Scientist: The target is a bacterial methylated-DNA--protein-cysteine methyltransferase: MKNTFYYETLIGKITISDNVTHITNLNFGEVHLEDSNIVETKLIKEAYNQLNEYFNKEREQFELPLSPQGTEFQLKVWSALREIPYGETCSYKDIAIKVGNEKASRAVGMANNRNPIAIFVPCHRVIGANGKLVGYAGGLDIKEKLLEMEKYNG

The starting binder is a nanobody, numbered sequentially along its chain: QLQLVESGGGLVQPGGSLRLSCEASGFTISGAAMGWYRQAPGKQRELVAYIFRSGTTVYADSVKGRFTISRDNAKNTVYLQMNSLRPEDTAIYYCAKYLTRPIEGQNIYWGKGTPVTVSS

Co-folded model of the target and the binder:
């Protein structure tokens, strides 16, 4: 069983989904998932409350059970992203080294862009080696806003 | 030292009840997200119940309405009240503390577990 709900936030409309026990998706915009009930579960509400605290600079770390779905490589990348501290960034190469394949920076970038749980899995914290922003599922404007918010809070 | 000590497991007949306890030391449970997981033989460890710092609780569908997670801040203890037990509830039950920053993919500090067997 899958549950989905929508919220308006300072970065626009977002979609949060769960599988009853774990958050599975956070998408930018209104995303309709097939075979999903439209209901604000207690878990989705908790996730939204923590996200609001994050936007209000009252929370730097999330305490949510997450279950992203993907390939073994994608799961390794997304797990490595979660280790990047609030207010810090890593390069695509740094993540490639972390997951055991230093030559896989392009594949890391592709996995980063396919992150199903934006913000809670902090793919916005991965940037180019020269400090330039490269790609983001929600667009570079959102990526820049998230990074700037974390920079001045932390 | 951070420590989670589970107790209260055992053998029980179908339809019976058990109350599991998880006594924490090294941190205050009121400031943490805590949970119970279980692992049946040959199966993956699965979430049973979770209680957030906010007091919000979440349950697996398989136990909803039968199990209740709670905490006693004075005893620094998290409980799992298990009613209407079924043979499929047979598993090792683990207390869990959610880690705010994972290390090497580890998001949870685990207790040692307490076995529960539901059998006639």
């Amino acid at each position: 069983m899958k549950n989905t709900f929508y919220y308006e936030t300072l970065i626009g409309k977002i979609t949060i989904s769960d599988n009853v026990t774990h958050i599975t998706n956070l998408n930018f915009g209104e995303v309709h998932l097939e075979d999903s009930n439209i209901v604000e579960t207690k878990l989705i509400k908790e996730a939204y409350n923590q996200l609001n605290e994050y936007f209000n600079k009252e929370r730097e770390q999330f305490e949510l059970p997450l279950s992203p779905q993907g390939t073994e490589f994608q799961l390794k990348v997304w797990s490595a992203l979660r280790e990047i501290p609030y207010g810090e960034t890593c390069s695509y190469k740094d993540i490639a080294i972390k997951v055991g394949n230093e030559k896989a920076s392009r594949a890391v970038g592709m996995a980063n862009n396919r992150n199903p749980i934006a913000i809670f899995v902090p793919c916005h914290r991965v940037i180019g080696a020269n400090g330039k922003l490269v790609g983001y599922a929600g667009g570079l404007d959102i990526k820049e806003k998230l990074l700037e918010m974390e920079k001045y809070n932390g | 030292q951070l420590q989670l000590v589970e107790s209260g497991g055992g053998l029980v007949q179908p339809g019976g009840s058990l109350r599991l306890s998880c006594e924490a030391s090294g941190f205050t449970i009121s400031g943490a997200a805590m949970g119970w997981y279980r692992q049946a033989p040959g199966k993956q460890r699965e979430l049973v119940a979770y209680i957030f710092r906010s007091g919000t609780t979440v349950y697996a569908d398989s136990v909803k309405g039968r199990f209740t997670i709670s905490r006693d801040n004075a005893k620094n203890t998290v409980y799992l009240q298990m009613n209407s037990l079924r043979p499929e509830d047979t598993a090792i039950y683990y207390c869990a503390k959610y880690l705010t920053r994972p290390i090497e993919g580890q998001n949870i500090y685990w207790g040692k577990g307490t076995p529960v067997t539901v059998s006639s």

Colleague: All structures and changes in binding here are computed predictions, unconfirmed by measurement.

Scientist: The first step is Asn107Trp in the binder's CDR3, where asparagine only grazes the target's Arg82. Is it predicted to be favourable or unfavourable for binding?

Colleague: Neither; it looks neutral, so the starting design remains our template. Tryptophan rests against target Arg82, but binder Pro102 loses its contact with that residue, so the effects may cancel.

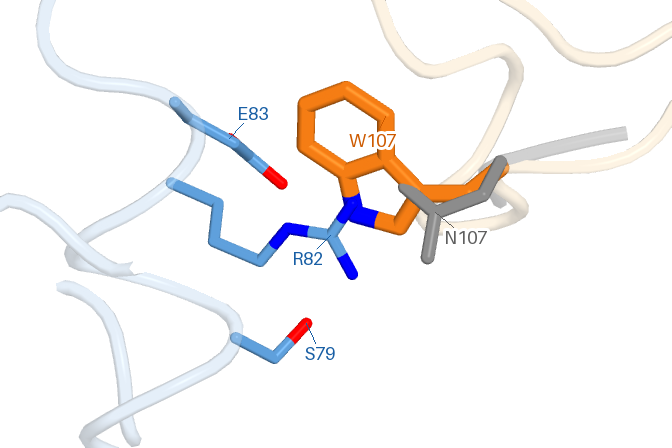
Asn107Trp beside target Ser79, Arg82 and Glu83, with the old side chain gray, the new one orange and target residues blue. Only one of the repeated predictions is pictured each time, with dashes for its possible hydrogen bonds; only those that persist from model to model count as bonds in the text.

Scientist: In CDR2, Val58 lies against target Leu43. Does Val58Ile retain, exceed or fall short of the template's predicted binding?

Colleague: It exceeds it and becomes the template. Isoleucine keeps that contact and reaches target Thr21, while binder Ala33 and Arg101 pick up target Glu63 and Glu83, respectively. The extra carbon probably fills a little spare room.

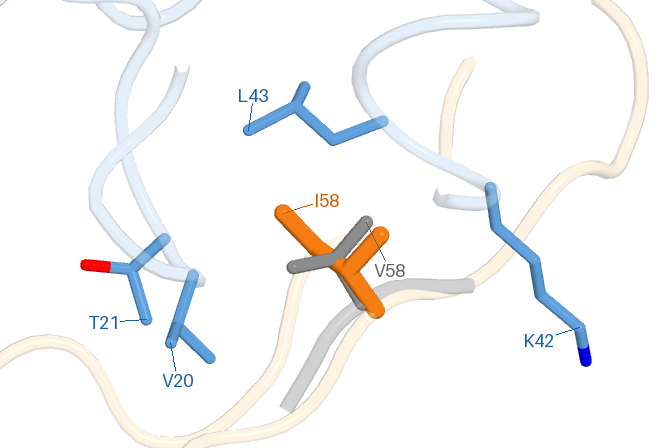
Val58Ile with target Val20, Thr21, Lys42 and Leu43.

Scientist: Next is Tyr98Trp + Leu99Glu + Pro102Thr in CDR3. Tyr98 contacts target Leu64 and Pro65 and hydrogen-bonds to Arg82 and the Leu64 backbone. Binder Leu99 brushes target Arg82, and Pro102 sits against target Arg82 and Glu83. How is this variant expected to fare?

Colleague: Worse than the template, so it is dropped. Trp98 keeps the packing without the hydrogen bonds, and Glu99 finds no stable partner. Thr102 and Thr100 form backbone hydrogen bonds with target Arg82, and binder Ile103 meets target Pro68 and Trp78, but other contacts disappear. The loop seems to rearrange, and no single substitution can be blamed.

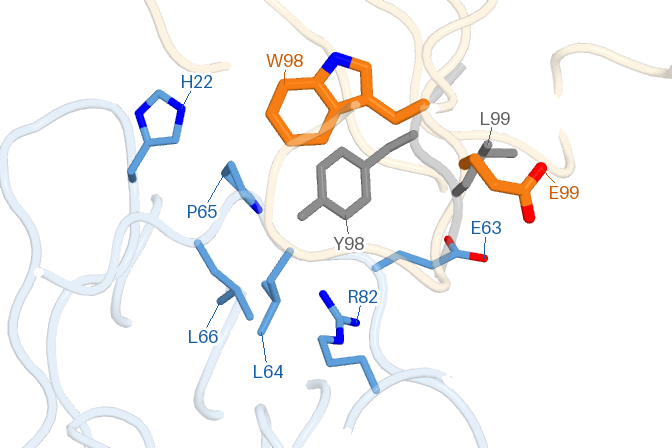
Tyr98Trp + Leu99Glu with target Glu63, Leu64, Pro65 and Arg82.

Scientist: Thr56 in CDR2 leans on target Lys42 and hydrogen-bonds to Glu46. Does Thr56Arg compromise recognition?

Colleague: Yes, severely in the prediction, and the template keeps threonine. The variant cannot be placed reliably on the target, so there are no contacts to interpret. Perhaps a long, positive side chain fits poorly beside target Lys42.

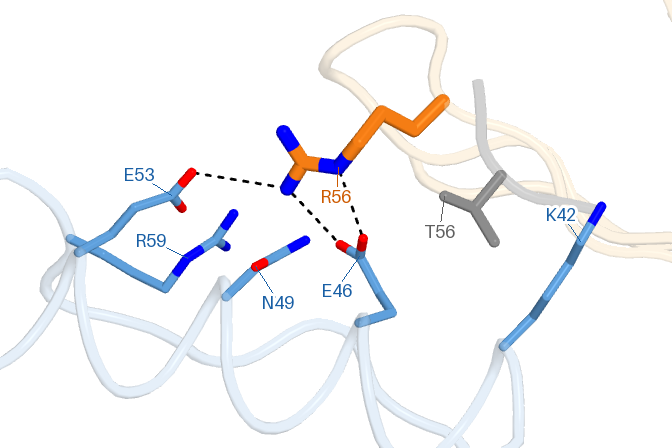
Thr56Arg with target Lys42, Glu46, Asn49 and Glu53.

Scientist: Tyr98Lys replaces the CDR3 tyrosine that engages target Leu64, Pro65 and Arg82. Does this variant lose affinity?

Colleague: Yes, predicted affinity falls, so tyrosine stays. Lysine lies along target Glu63, and binder Asp61 gains contact with target Val20, but the tyrosine's interactions are gone. Placing a positive charge near target Arg82 probably adds to the cost.

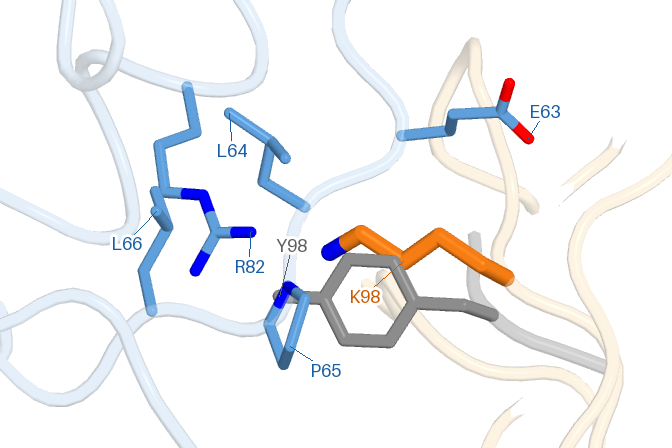
Tyr98Lys with target Glu63, Leu64, Pro65, Leu66 and Arg82.

Scientist: Back in CDR3, Asn107 still only skims target Arg82. Is Asn107Phe favourable or unfavourable?

Colleague: Favourable for computed binding, and it joins the template. The ring covers target Ser79 and Arg82, and binder Asp61 meets target Val20, although binder Arg101 and Pro102 let go of target Glu83 and Arg82, respectively. Since tryptophan is neutral here, the smaller ring may simply fit this helix surface better.

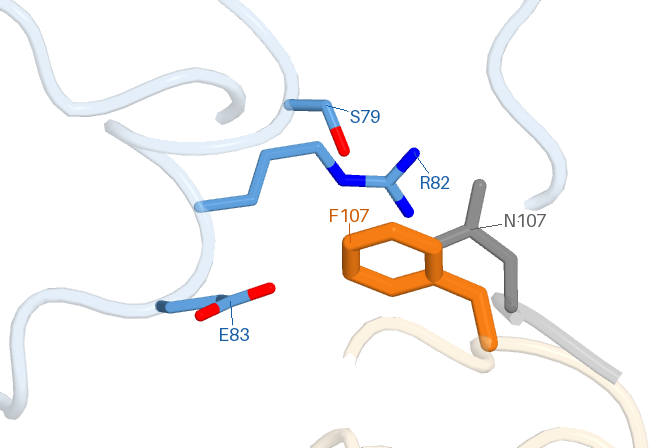
Asn107Phe with target Ser79, Arg82 and Glu83.

Scientist: Arg101 in CDR3 now makes only marginal contact with target Gln61. Does Arg101Thr retain, exceed or fall short of the template's binding?

Colleague: It is predicted to fall short, so arginine remains. Threonine has no lasting target contact, binder Tyr98 loses its hydrogen bond to target Arg82, and binder Asp61 leaves target Val20. Arginine may help indirectly by supporting the loop's shape.

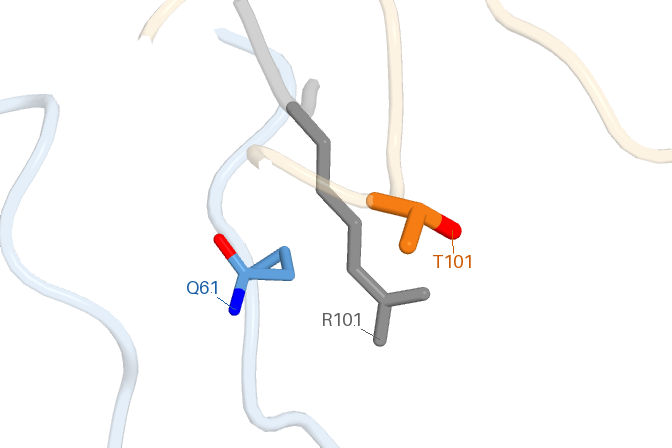
Arg101Thr with target Gln61.

Scientist: Ile108, also in CDR3, has no consistent contact with the target. How does Ile108Tyr fare against the template?

Colleague: It fares better in the prediction and is carried forward. Tyrosine only just reaches target Pro65, so the contacts do little to explain the gain.

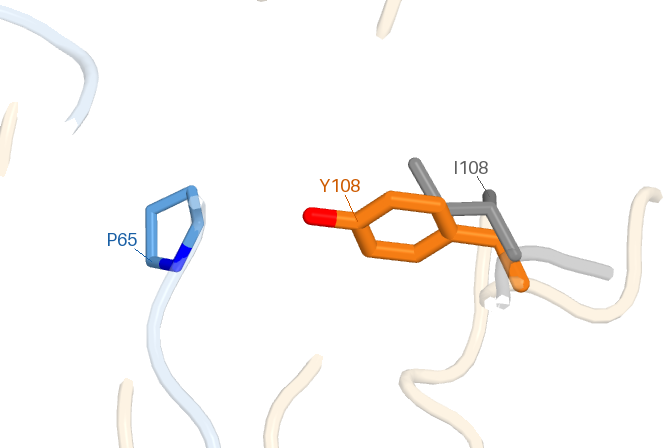
Ile108Tyr with target Pro65.

Scientist: The next step is Ile29Val + Tyr50Val + Thr57Glu. Ile29 in CDR1 has no regular target partner. In CDR2, Tyr50 rests on target Pro65 and Thr57 grazes target Lys42. Is recognition compromised?

Colleague: No, modelled recognition improves, and all three enter the template. Neither valine holds a target contact, and Glu57 still only grazes Lys42. Binder Leu47 now meets target Pro65, binder Tyr98 shifts from target Phe62 onto Leu64 and Pro65, and binder Ile58 leaves target Thr21. Removing the bulky Tyr50 might let its neighbours settle around the proline, but its contribution cannot be separated from the others.

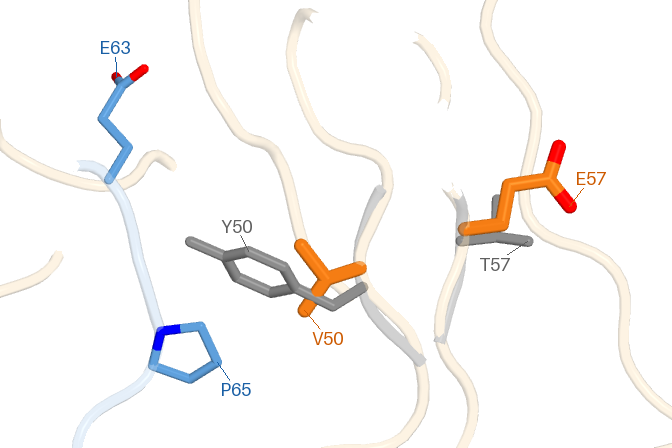
Tyr50Val + Thr57Glu with target Glu63 and Pro65.

Scientist: Consider Ser54Arg + Gly105Ser + Phe107Gly. Ser54 in CDR2 hydrogen-bonds to target Glu46. In CDR3, Gly105 makes a backbone hydrogen bond to target Glu83, and Phe107 covers target Ser79 and Arg82. Is affinity lost?

Colleague: Yes, the predicted loss is large, and the template stands. Arg54 forms salt bridges with target Glu46 and Glu53 and touches Asn49, but Ser105 and Gly107 disengage. Binder Glu104 loses its backbone bond to target Glu83, and binder Phe52 and Thr56 lose some packing. Losing the CDR3 hold on the helix plausibly outweighs the new salt bridges, though the three effects are entangled.

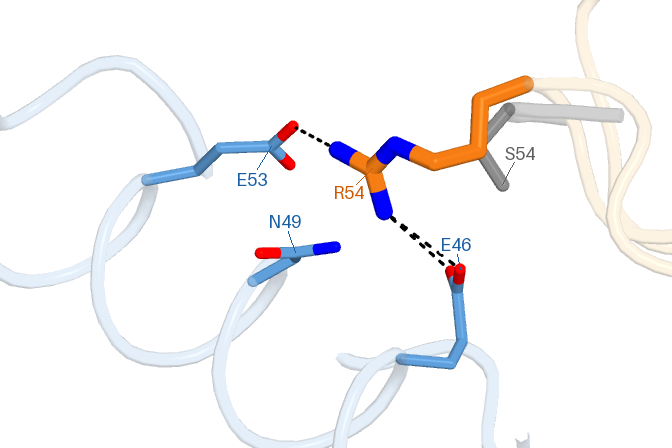
Ser54Arg with target Glu46, Asn49 and Glu53.

Scientist: In the current template, binder Tyr98 lies across target Glu63, Leu64 and Pro65. Is Tyr98Lys favourable or unfavourable in this setting?

Colleague: Unfavourable again for predicted binding, so it is not kept. Of those partners lysine retains only Glu63, and it again approaches the positive target Arg82. Binder Pro102 gains contact with target Glu83, while binder Glu104 loses its bond there. The site appears to prefer a broad ring to a flexible cation.

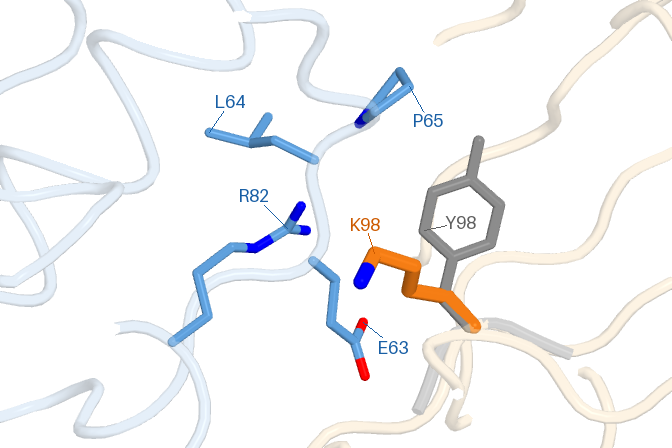
Tyr98Lys with target Glu63, Leu64, Pro65 and Arg82.

Scientist: Now take Gly31Arg + Phe52Tyr + Tyr98Phe. Gly31 in CDR1 has no stable contact, Phe52 in CDR2 nestles among target Leu43, Glu46, Leu64 and Pro65, and binder Tyr98 spans target Glu63 to Pro65. Does the variant retain, exceed or fall short of the template's binding?

Colleague: It falls far short in the prediction and is set aside. Arg31 brushes target Glu63, and Phe98 keeps the tyrosine's partners. Tyr52 loses both target leucines, and binder Thr56 stops packing against target Glu46. A hydroxyl may be unwelcome in that largely nonpolar patch, but Phe52Tyr is not tested alone.

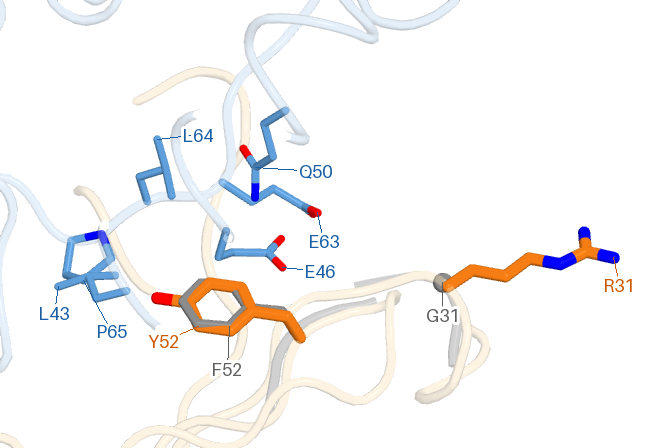
Gly31Arg + Phe52Tyr with target Leu43, Glu46, Glu63, Leu64 and Pro65.

Scientist: Glu104 in CDR3 makes a backbone hydrogen bond to target Glu83. Does Glu104Phe compromise recognition?

Colleague: No, predicted recognition is about the same, and the template is unchanged. Phenylalanine makes only glancing contact with Glu83, suggesting that the bond is dispensable and the ring finds little to cover.

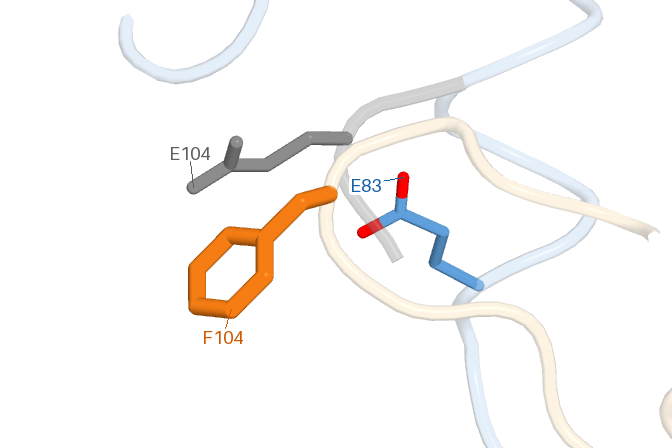
Glu104Phe with target Glu83.

Scientist: Ile58 in CDR2 now sits against target Lys42 and Leu43. Does the Ile58Trp variant lose affinity?

Colleague: Yes, computed affinity drops sharply, so isoleucine stays. No trustworthy bound arrangement emerges. Given that isoleucine improves on valine, the site probably has room for a small extension but not a bulky double ring.

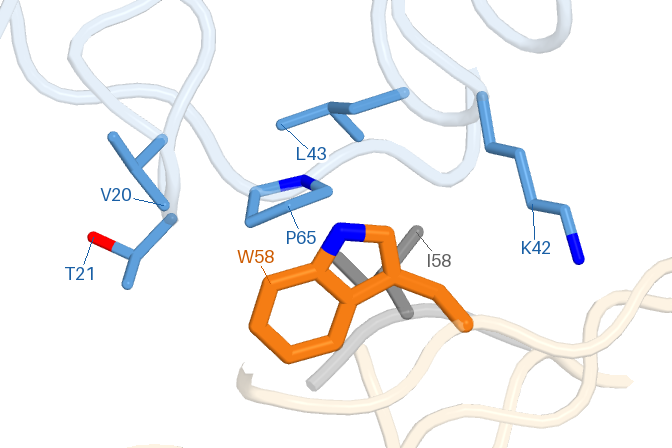
Ile58Trp with target Val20, Thr21, Lys42, Leu43 and Pro65.

Scientist: Ile103 in CDR3 lightly touches target Glu83. How does Ile103Lys fare compared with the template?

Colleague: About equally in the prediction, and it is not adopted. Lysine touches Glu83 just as lightly, with no salt bridge. An opposite charge nearby seems to offer little unless it is held in place.

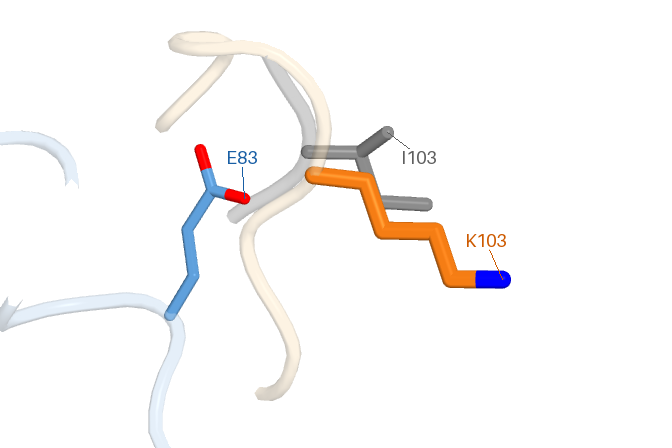
Ile103Lys with target Glu83.

Scientist: Which design ranks best overall?

Colleague: The one carrying Ile29Val + Tyr50Val + Thr57Glu + Val58Ile + Asn107Phe + Ile108Tyr. It is predicted to bind far better than the start, with a confidently modelled interface: QLQLVESGGGLVQPGGSLRLSCEASGFTVSGAAMGWYRQAPGKQRELVAVIFRSGTEIYADSVKGRFTISRDNAKNTVYLQMNSLRPEDTAIYYCAKYLTRPIEGQFYYWGKGTPVTVSS

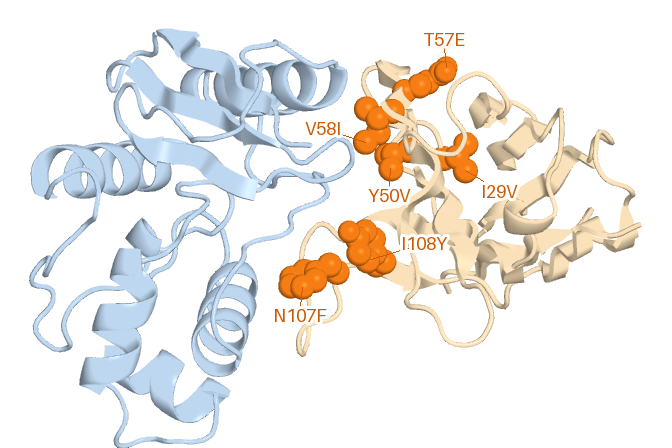
The whole final complex, with the target pale blue, the binder pale orange and side chains that differ from the start as orange spheres.

Scientist: What does this target want from a binder?

Colleague: The predictions favour well-fitted nonpolar packing around target Leu43, Leu64 and Pro65, supplied by binder Phe52, Tyr98, framework Leu47 and the medium-sized, branched Ile58. Beside that patch, the binder's small, polar Ser54 and Thr56 hydrogen-bond to target Glu46, and binder Arg53 forms a salt bridge with target Glu63.

On the helix bearing target Ser79, Arg82 and Glu83, they favour phenylalanine at binder position 107, accompanied by backbone hydrogen bonding from Gly105. Binder Arg101 and Tyr108 are preferred despite little direct contact, while positions 103 and 104 tolerate the substitutions tried.

They argue against lysine at binder position 98, arginine at 56 and tryptophan at 58. Adding a hydroxyl to Phe52 or removing the ring of Phe107 also looks risky, although that evidence comes only from combined substitutions.